# Substitutions in an antibody against a DUF7662 protein

The target is a DUF7662 domain-containing protein from Rhizobiaceae: MSKYEGLTYRLARERLREIILTFKEIESLIGAALPKSARRPQFWANTSDPEQSRPGNRAAREAGCRSFLLAGHDKVRFVRA

The starting antibody Fv, with each chain numbered sequentially, is the first reference: VH: QVQLVQSGAEVKKPGASVKVSCKASGYTFTNYIITWVRQAPGQGLEWMGWIDPKDGDTNYAQRLQGRVTMTTDTSTSTAYMELRSLRSDDTAVYYCARGGVIGFPGEEDDEDPWGQGTLVTVSS VL: DIQMTQSPSSLSASVGDRVTITCRASQSAEFIVNWYQQKPGKAPKLLISAETILVSGVPSRFSGSGSGTDFTLTISSLQPDDFATYYCQQRSSDTYTFGQGTKLEIK

Here is the predicted structure of the unmutated complex.
Amino acid sequence: MSKYEGLTYRLARERLREIILTFKEIESLIGAALPKSARRPQFWANTSDPEQSRPGNRAAREAGCRSFLLAGHDKVRFVRA
Amino acid sequence: QVQLVQSGAEVKKPGASVKVSCKASGYTFTNYIITWVRQAPGQGLEWMGWIDPKDGDTNYAQRLQGRVTMTTDTSTSTAYMELRSLRSDDTAVYYCARGGVIGFPGEEDDEDPWGQGTLVTVSS
Amino acid sequence: DIQMTQSPSSLSASVGDRVTITCRASQSAEFIVNWYQQKPGKAPKLLISAETILVSGVPSRFSGSGSGTDFTLTISSLQPDDFATYYCQQRSSDTYTFGQGTKLEIK
Repeated sequence: MSKYEGLTYRLARERLREIILTFKEIESLIGAALPKSARRPQFWANTSDPEQSRPGNRAAREAGCRSFLLAGHDKVRFVRA
Repeated sequence: QVQLVQSGAEVKKPGASVKVSCKASGYTFTNYIITWVRQAPGQGLEWMGWIDPKDGDTNYAQRLQGRVTMTTDTSTSTAYMELRSLRSDDTAVYYCARGGVIGFPGEEDDEDPWGQGTLVTVSS
Repeated sequence: DIQMTQSPSSLSASVGDRVTITCRASQSAEFIVNWYQQKPGKAPKLLISAETILVSGVPSRFSGSGSGTDFTLTISSLQPDDFATYYCQQRSSDTYTFGQGTKLEIK
């Protein structure tokens, strides 16, 4: 269904409170390239309104995680909410 | 059990360099960020930077940019922090600490252990 | 870099007291906040991860809260073992910075 379902599903199984994934690891989970906008913090930003979530953050939120872009490093920190 | 064991205390003169080692055991070295933090006598904690042992990626505190280099040797599970052009205000205890998990490391624990600290004294 | 300002810088309290330590970020940005305890001569120890998550083995009298720029560590009933210095730490996209610390003395 969602392009990012593979990321959501894998994060939902994870029990660690904080993990860092590279963009390549994320692309492997979703089976597709990340868009250029994934390098912008807004793509992963934690909004108070779920309907305002961009696709990266929405995938994390659906797994019960917050997401934080490591800008300039092509990595994302995921933290259990 | 997870351990981070640091090299011994050092005494240096201003202008010298110091390289502190941090040997990791009890976990998969490349699955965790290593951070370096220092603490001057009677002062608070100062973050120095982090290194990702898997790909060598680093990020340094801006105040130390140009004077610090962090490296790892994955064959010995050891992280290194080198601080150059030492000044008396670099006198501190230097800590390594295991930071965030990289990737999906299976059943490894969620602990953030610290090394025992390395006193570096810079005096003339 | 995001600066974290702790208050108070030092505090004396009695066993059984409720203690509150605060930490304010210099700007509202995407980061998480951790809390550390450090006893004299020892390395720091993580108490609270990501504002509110109590680390395994940490007594339940410790709790964390806050969002935006204001964050709080609370000890609900102070014990003799809680004599220490406490630090907040932010973890953002590119920096991990600490507050100045709060020295807690038991009286």

All structures and binding outcomes here are computer predictions, not measurements.

## Heavy-chain p.Trp50Gly + p.Asp109Leu

Heavy-chain Trp50 rests against target His73, while heavy-chain Asp109 grazes target Leu16. Is this pair of substitutions enhancing, neutral or detrimental?

Prediction: Neutral, so the reference stays. Gly50 has no steady partner, and Leu109 remains peripheral. Heavy-chain Asp110 loses contacts, but light-chain Ser93 gains hydrogen bonds to the target backbone, which may compensate.

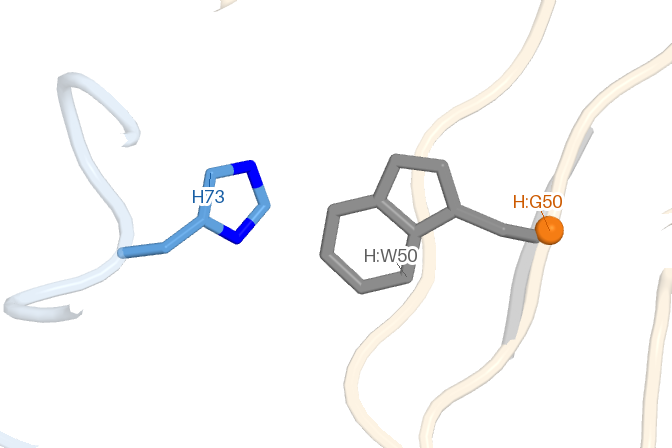
Heavy-chain p.Trp50Gly beside target His73, with the old side chain gray, the new one orange and target residues blue. In every panel, a dashed line is a polar contact in that particular model; some don't hold up in repeat predictions, and the text doesn't count them.

## Heavy-chain p.Ile102Trp

In CDR-H3, Ile102 brushes target Ile20. What does tryptophan do to the strength of the complex?

Prediction: Weakens it greatly. Trp102 reaches target Thr22, but heavy-chain Phe104 loses target Ile19, and heavy-chain Asp110 also loses contacts. The bulky ring may unsettle the loop.

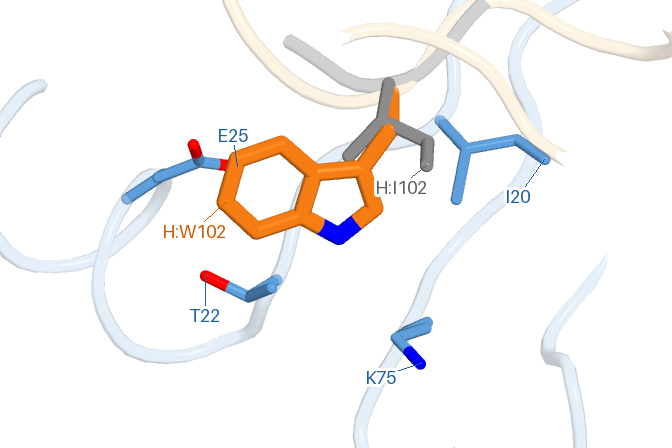
Heavy-chain p.Ile102Trp near target Ile20 and Thr22.

## Heavy-chain p.Asp57Glu

In CDR-H2, Asp57 hydrogen-bonds to target His73 and forms a salt bridge with target Lys75. Does glutamate improve or worsen binding?

Prediction: Worsens it sharply. Glu57 keeps His73 but loses the salt bridge, and heavy-chain Phe104 leaves target Leu21. The charge is unchanged, so side-chain length probably matters.

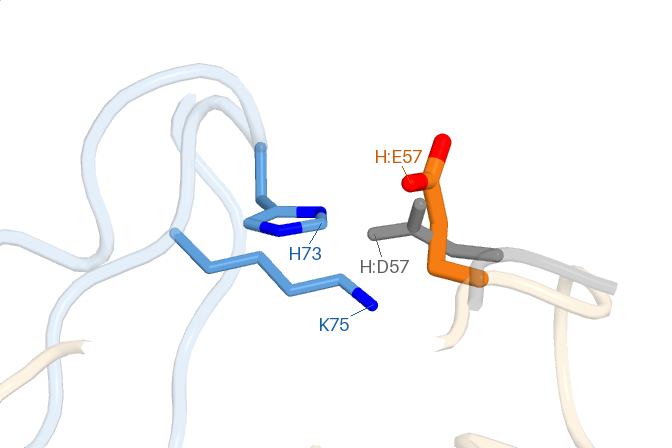
Heavy-chain p.Asp57Glu with target His73 and Lys75.

## Heavy-chain p.Gly103Ala + light-chain p.Ile32Leu

Heavy-chain Gly103 bonds backbone to backbone with target Ile20, and light-chain Ile32 lies against target Phe68 and Val79. How should we classify this mutant's effect on affinity?

Prediction: Detrimental. Leu32 keeps both partners, but Ala103 loses the hydrogen bond. That loss may outweigh a new salt bridge between heavy-chain Lys54 and target Glu25, though neither substitution is tested alone.

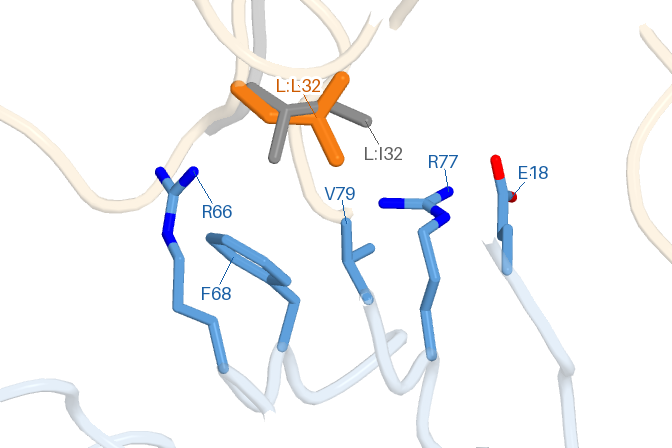
Light-chain p.Ile32Leu beside target Phe68 and Val79.

## Light-chain p.Glu30Arg

In CDR-L1, Glu30 touches target Ala45 and Phe68 and hydrogen-bonds to target Asn46. What does reversing its charge do to the complex?

Prediction: Weakens it. Arg30 only skims target Pro41 and Phe68. The longer, positive side chain apparently cannot reproduce glutamate's fit beside Asn46.

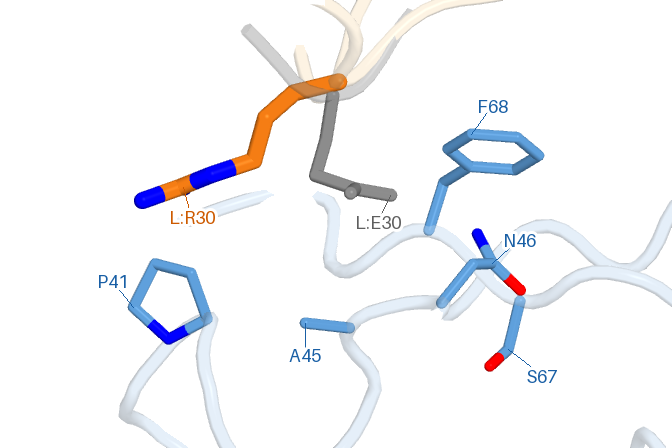
Light-chain p.Glu30Arg near target Pro41, Asn46 and Phe68.

## Heavy-chain p.Thr58Pro + p.Glu108Val

Heavy-chain Thr58 and Glu108 make glancing contact with target His73 and Leu16, respectively. Is binding better or worse with both replaced?

Prediction: Better, and this mutant becomes the reference. Val108 settles against Leu16 while Pro58 stays peripheral. Heavy-chain Asp110 loses Leu16 and a hydrogen bond to target Arg17. A nonpolar partner plausibly suits leucine better than an acid does, but proline could also contribute by stiffening CDR-H2.

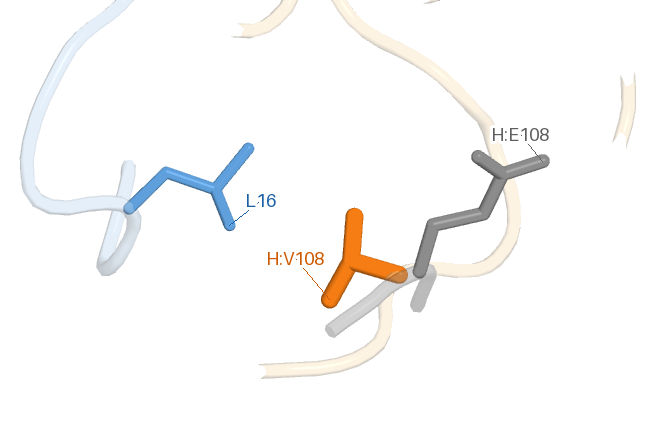
Heavy-chain p.Glu108Val beside target Leu16.

## Heavy-chain p.Gly103Asp + p.Asp110Tyr

Heavy-chain Gly103 holds the backbone of target Ile20, while heavy-chain Asp110 now only grazes target Arg17. Is changing both enhancing, neutral or detrimental?

Prediction: Severely detrimental. No reliable bound arrangement emerges, so contacts cannot explain the result. Crowding at the glycine is one possibility.

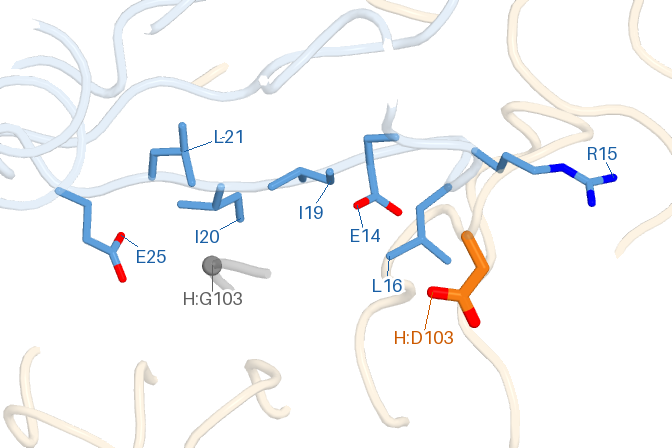
Heavy-chain p.Gly103Asp, overlaid on the reference pose, near target Ile19, Ile20 and Glu25.

## Heavy-chain p.Phe104Arg + light-chain p.Ser93Asp

Heavy-chain Phe104 nestles among target Arg10, Ile19, Leu21 and Leu29. Light-chain Ser93 skims target Leu69 through Ala71. What happens to the strength of the complex?

Prediction: It falls steeply. Arg104 merely brushes target Arg10 and Glu25, and Asp93 remains marginal. Losing an aromatic ring from a largely hydrophobic patch is the likelier cause, although the substitutions are not separated.

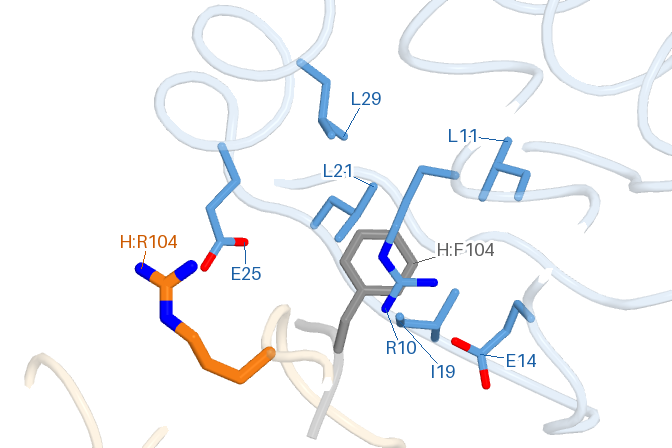
Heavy-chain p.Phe104Arg with target Arg10, Ile19, Leu21 and Leu29.

## Heavy-chain p.Asp55Ser

In CDR-H2, Asp55 forms a salt bridge with target Lys75. Does serine improve or worsen binding?

Prediction: Worsens it. Ser55 hardly reaches the lysine. Heavy-chain Asp52 gains close contact with Lys75, but that apparently cannot replace the missing charge.

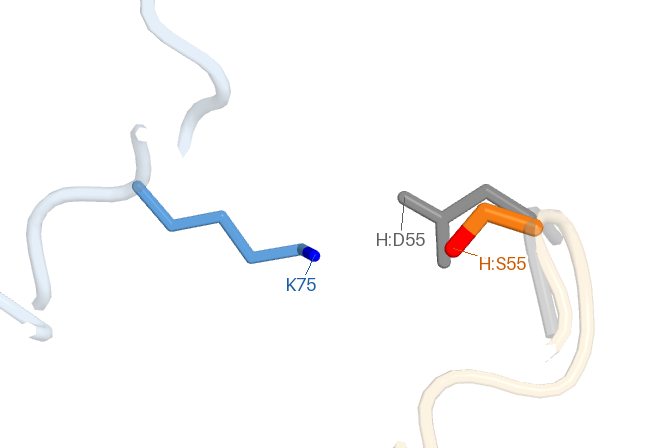
Heavy-chain p.Asp55Ser beside target Lys75.

## Light-chain p.Val55Asp

In CDR-L2, Val55 lightly touches target Arg17. How would you classify the effect of an acid here?

Prediction: Neutral, and it is not kept. Asp55 forms a salt bridge with Arg17, but the cost of stripping water from the charges may cancel the benefit.

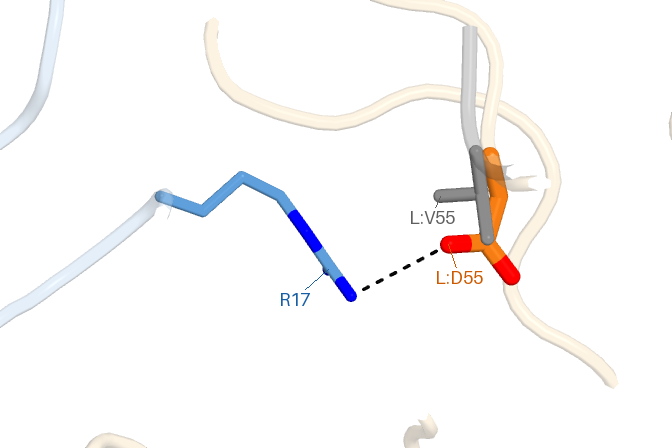
Light-chain p.Val55Asp beside target Arg17.

## Heavy-chain p.Gly103Ala + light-chain p.Phe31Pro

The backbones of heavy-chain Gly103 and light-chain Phe31 hydrogen-bond to target Ile20 and Arg66, respectively. What do these substitutions do to the complex?

Prediction: Weaken it. Both bonds disappear, and heavy-chain Phe104 loses target Leu29, although polar contacts form elsewhere. Every mutant replacing Gly103 fares worse, suggesting a need for glycine, but each carries another substitution.

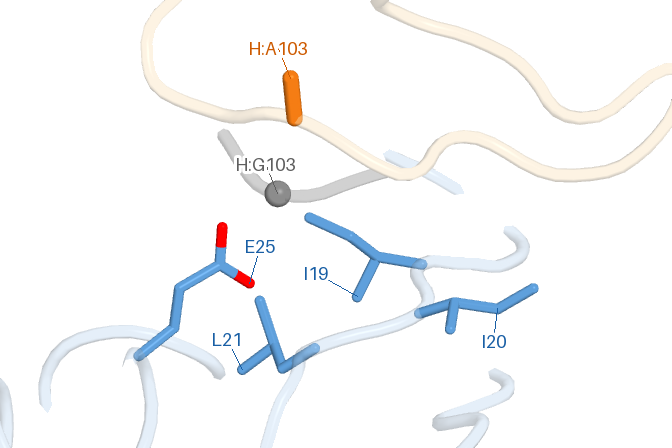
Heavy-chain p.Gly103Ala near target Ile19, Ile20 and Leu21.

## Heavy-chain p.Ile33Asp + light-chain p.Tyr96Phe

Heavy-chain Ile33 leans on target Ile20, and light-chain Tyr96 hydrogen-bonds to target Arg77. Does this pair help or hurt binding?

Prediction: Hurts it badly. Neither new residue holds a steady contact, and the antibody shifts, losing contacts with target His73 and Arg66. Placing a charge beside nonpolar Ile20 is a plausible cause, though the lost tyrosine hydroxyl may contribute.

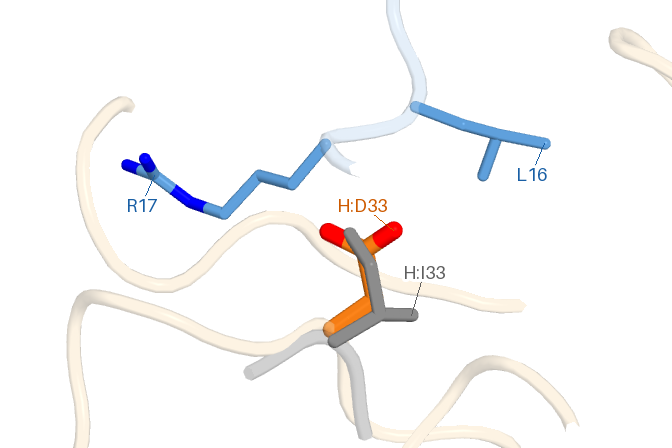
Heavy-chain p.Ile33Asp, with the reference overlaid on the new pose, near target Leu16 and Arg17.

## Light-chain p.Ser49Phe + p.Tyr96Arg

Light-chain Ser49, in the framework, grazes target Arg17, while light-chain Tyr96 bonds to target Arg77. Is this mutant enhancing, neutral or detrimental?

Prediction: Neutral, leaving the reference unchanged. Phe49 lies against target Arg17, Glu18 and Val79, whereas Arg96 finds no lasting partner. The gain and loss may offset each other.

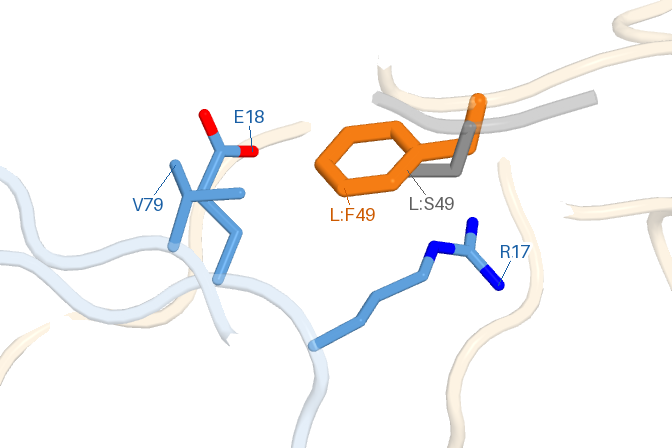
Light-chain p.Ser49Phe with target Arg17, Glu18 and Val79.

## Light-chain p.Arg91Thr

In CDR-L3, Arg91 forms a salt bridge with target Glu18. What does threonine do to the strength of the complex?

Prediction: Strengthens it, making this the new reference. Thr91 hydrogen-bonds to target Arg77, and heavy-chain Val101 gains a backbone bond with Glu18. Light-chain Ile32 and Ala50 pick up target Arg66 and Ala81, respectively, while light-chain Glu30 and Tyr96 lose side-chain hydrogen bonds. The smaller, uncharged residue may let the surfaces settle closer and ease repulsion near Arg77.

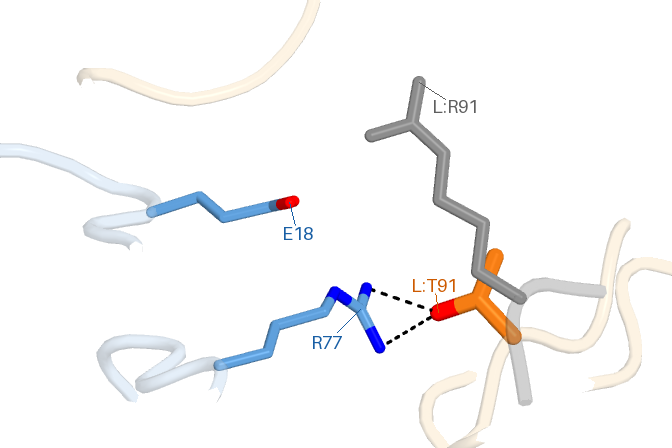
Light-chain p.Arg91Thr with target Glu18 and Arg77.

## Heavy-chain p.Asp55Thr + p.Val101Ile

Heavy-chain Asp55 pairs with target Lys75. Heavy-chain Val101 touches target Leu16 and bonds to the target backbone at Glu18 and Ile20. Does replacing both improve or worsen binding?

Prediction: Worsens it. Ile101 keeps those contacts and adds target Ile19, but Thr55 loses the salt bridge. As with serine at this position, the missing charge is the likely cause.

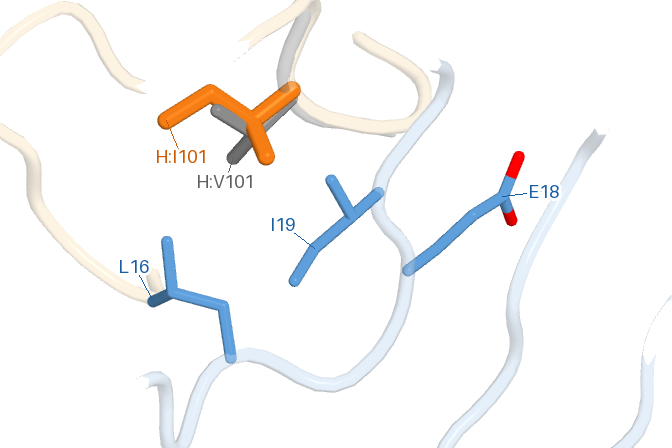
Heavy-chain p.Val101Ile beside target Leu16, Glu18 and Ile19.

## Light-chain p.Ser92Gly

In CDR-L3, Ser92 touches target Phe68, and its backbone hydrogen-bonds to target Arg77. Is removing its side chain enhancing, neutral or detrimental?

Prediction: Neutral, so serine stays. Gly92 loses Phe68 but keeps the backbone bond, suggesting that the side chain contributes little.

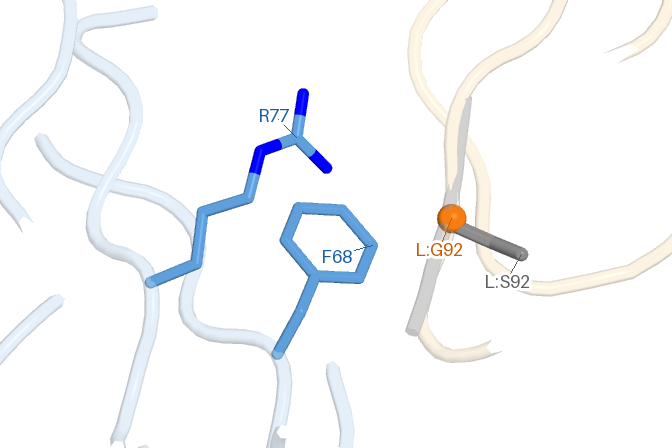
Light-chain p.Ser92Gly near target Phe68 and Arg77.

## Light-chain p.Glu30Asn

Light-chain Glu30 now rests against target Ala45 and Asn46, bonding to the latter's backbone. What does asparagine do to the complex?

Prediction: Nothing notable, and it is not carried forward. Asn30 keeps those contacts, adding target Phe68 and a bond to the Asn46 side chain. Given arginine's result, polar fit seems more important here than negative charge.

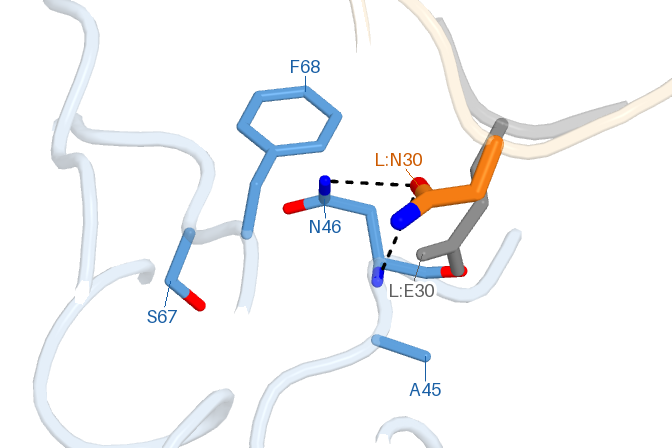
Light-chain p.Glu30Asn with target Ala45, Asn46 and Phe68.

## What this target wants from a binder

The design predicted to bind best carries heavy-chain p.Thr58Pro + p.Glu108Val and light-chain p.Arg91Thr: VH: QVQLVQSGAEVKKPGASVKVSCKASGYTFTNYIITWVRQAPGQGLEWMGWIDPKDGDPNYAQRLQGRVTMTTDTSTSTAYMELRSLRSDDTAVYYCARGGVIGFPGEVDDEDPWGQGTLVTVSS VL: DIQMTQSPSSLSASVGDRVTITCRASQSAEFIVNWYQQKPGKAPKLLISAETILVSGVPSRFSGSGSGTDFTLTISSLQPDDFATYYCQQTSSDTYTFGQGTKLEIK

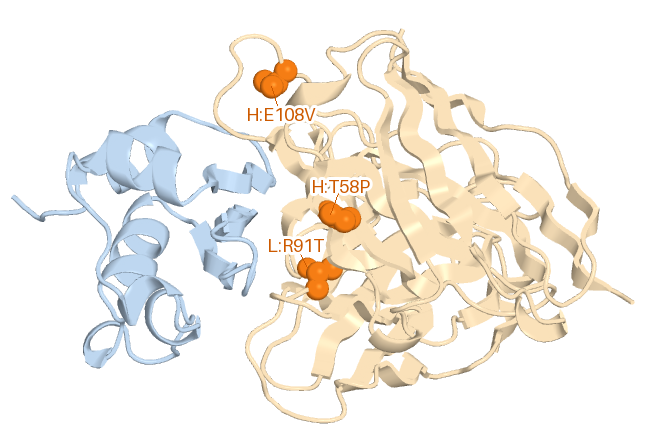
The final complex, with the target pale blue, the antibody pale orange and side chains that differ from the start as orange spheres.

The predictions favor a heavy chain whose CDR-H3 pairs with the target backbone at Glu18 and Ile20, using Val101 and a compact Gly103. Around this pairing, they favor nonpolar heavy-chain residues: Phe104 in the patch around target Ile19, Leu21 and Leu29, Ile33 on target Ile20, and probably Val108 on target Leu16. These preferences come from paired substitutions, so individual credit is uncertain.

Target Lys75 is predicted to prefer the acidic cluster of heavy-chain Asp52, Asp55 and Asp57. On the light chain, the predictions favor small, polar Thr91 near target Arg77 and accept glutamate or asparagine at position 30.

They argue against tryptophan at heavy-chain 102, charges at heavy-chain 33 or 104, neutralizing heavy-chain Asp55, lengthening heavy-chain Asp57, and arginine at light-chain 30. An extra contact or salt bridge does not by itself improve predicted binding, so preserving the backbone pairing and its hydrophobic surroundings comes first.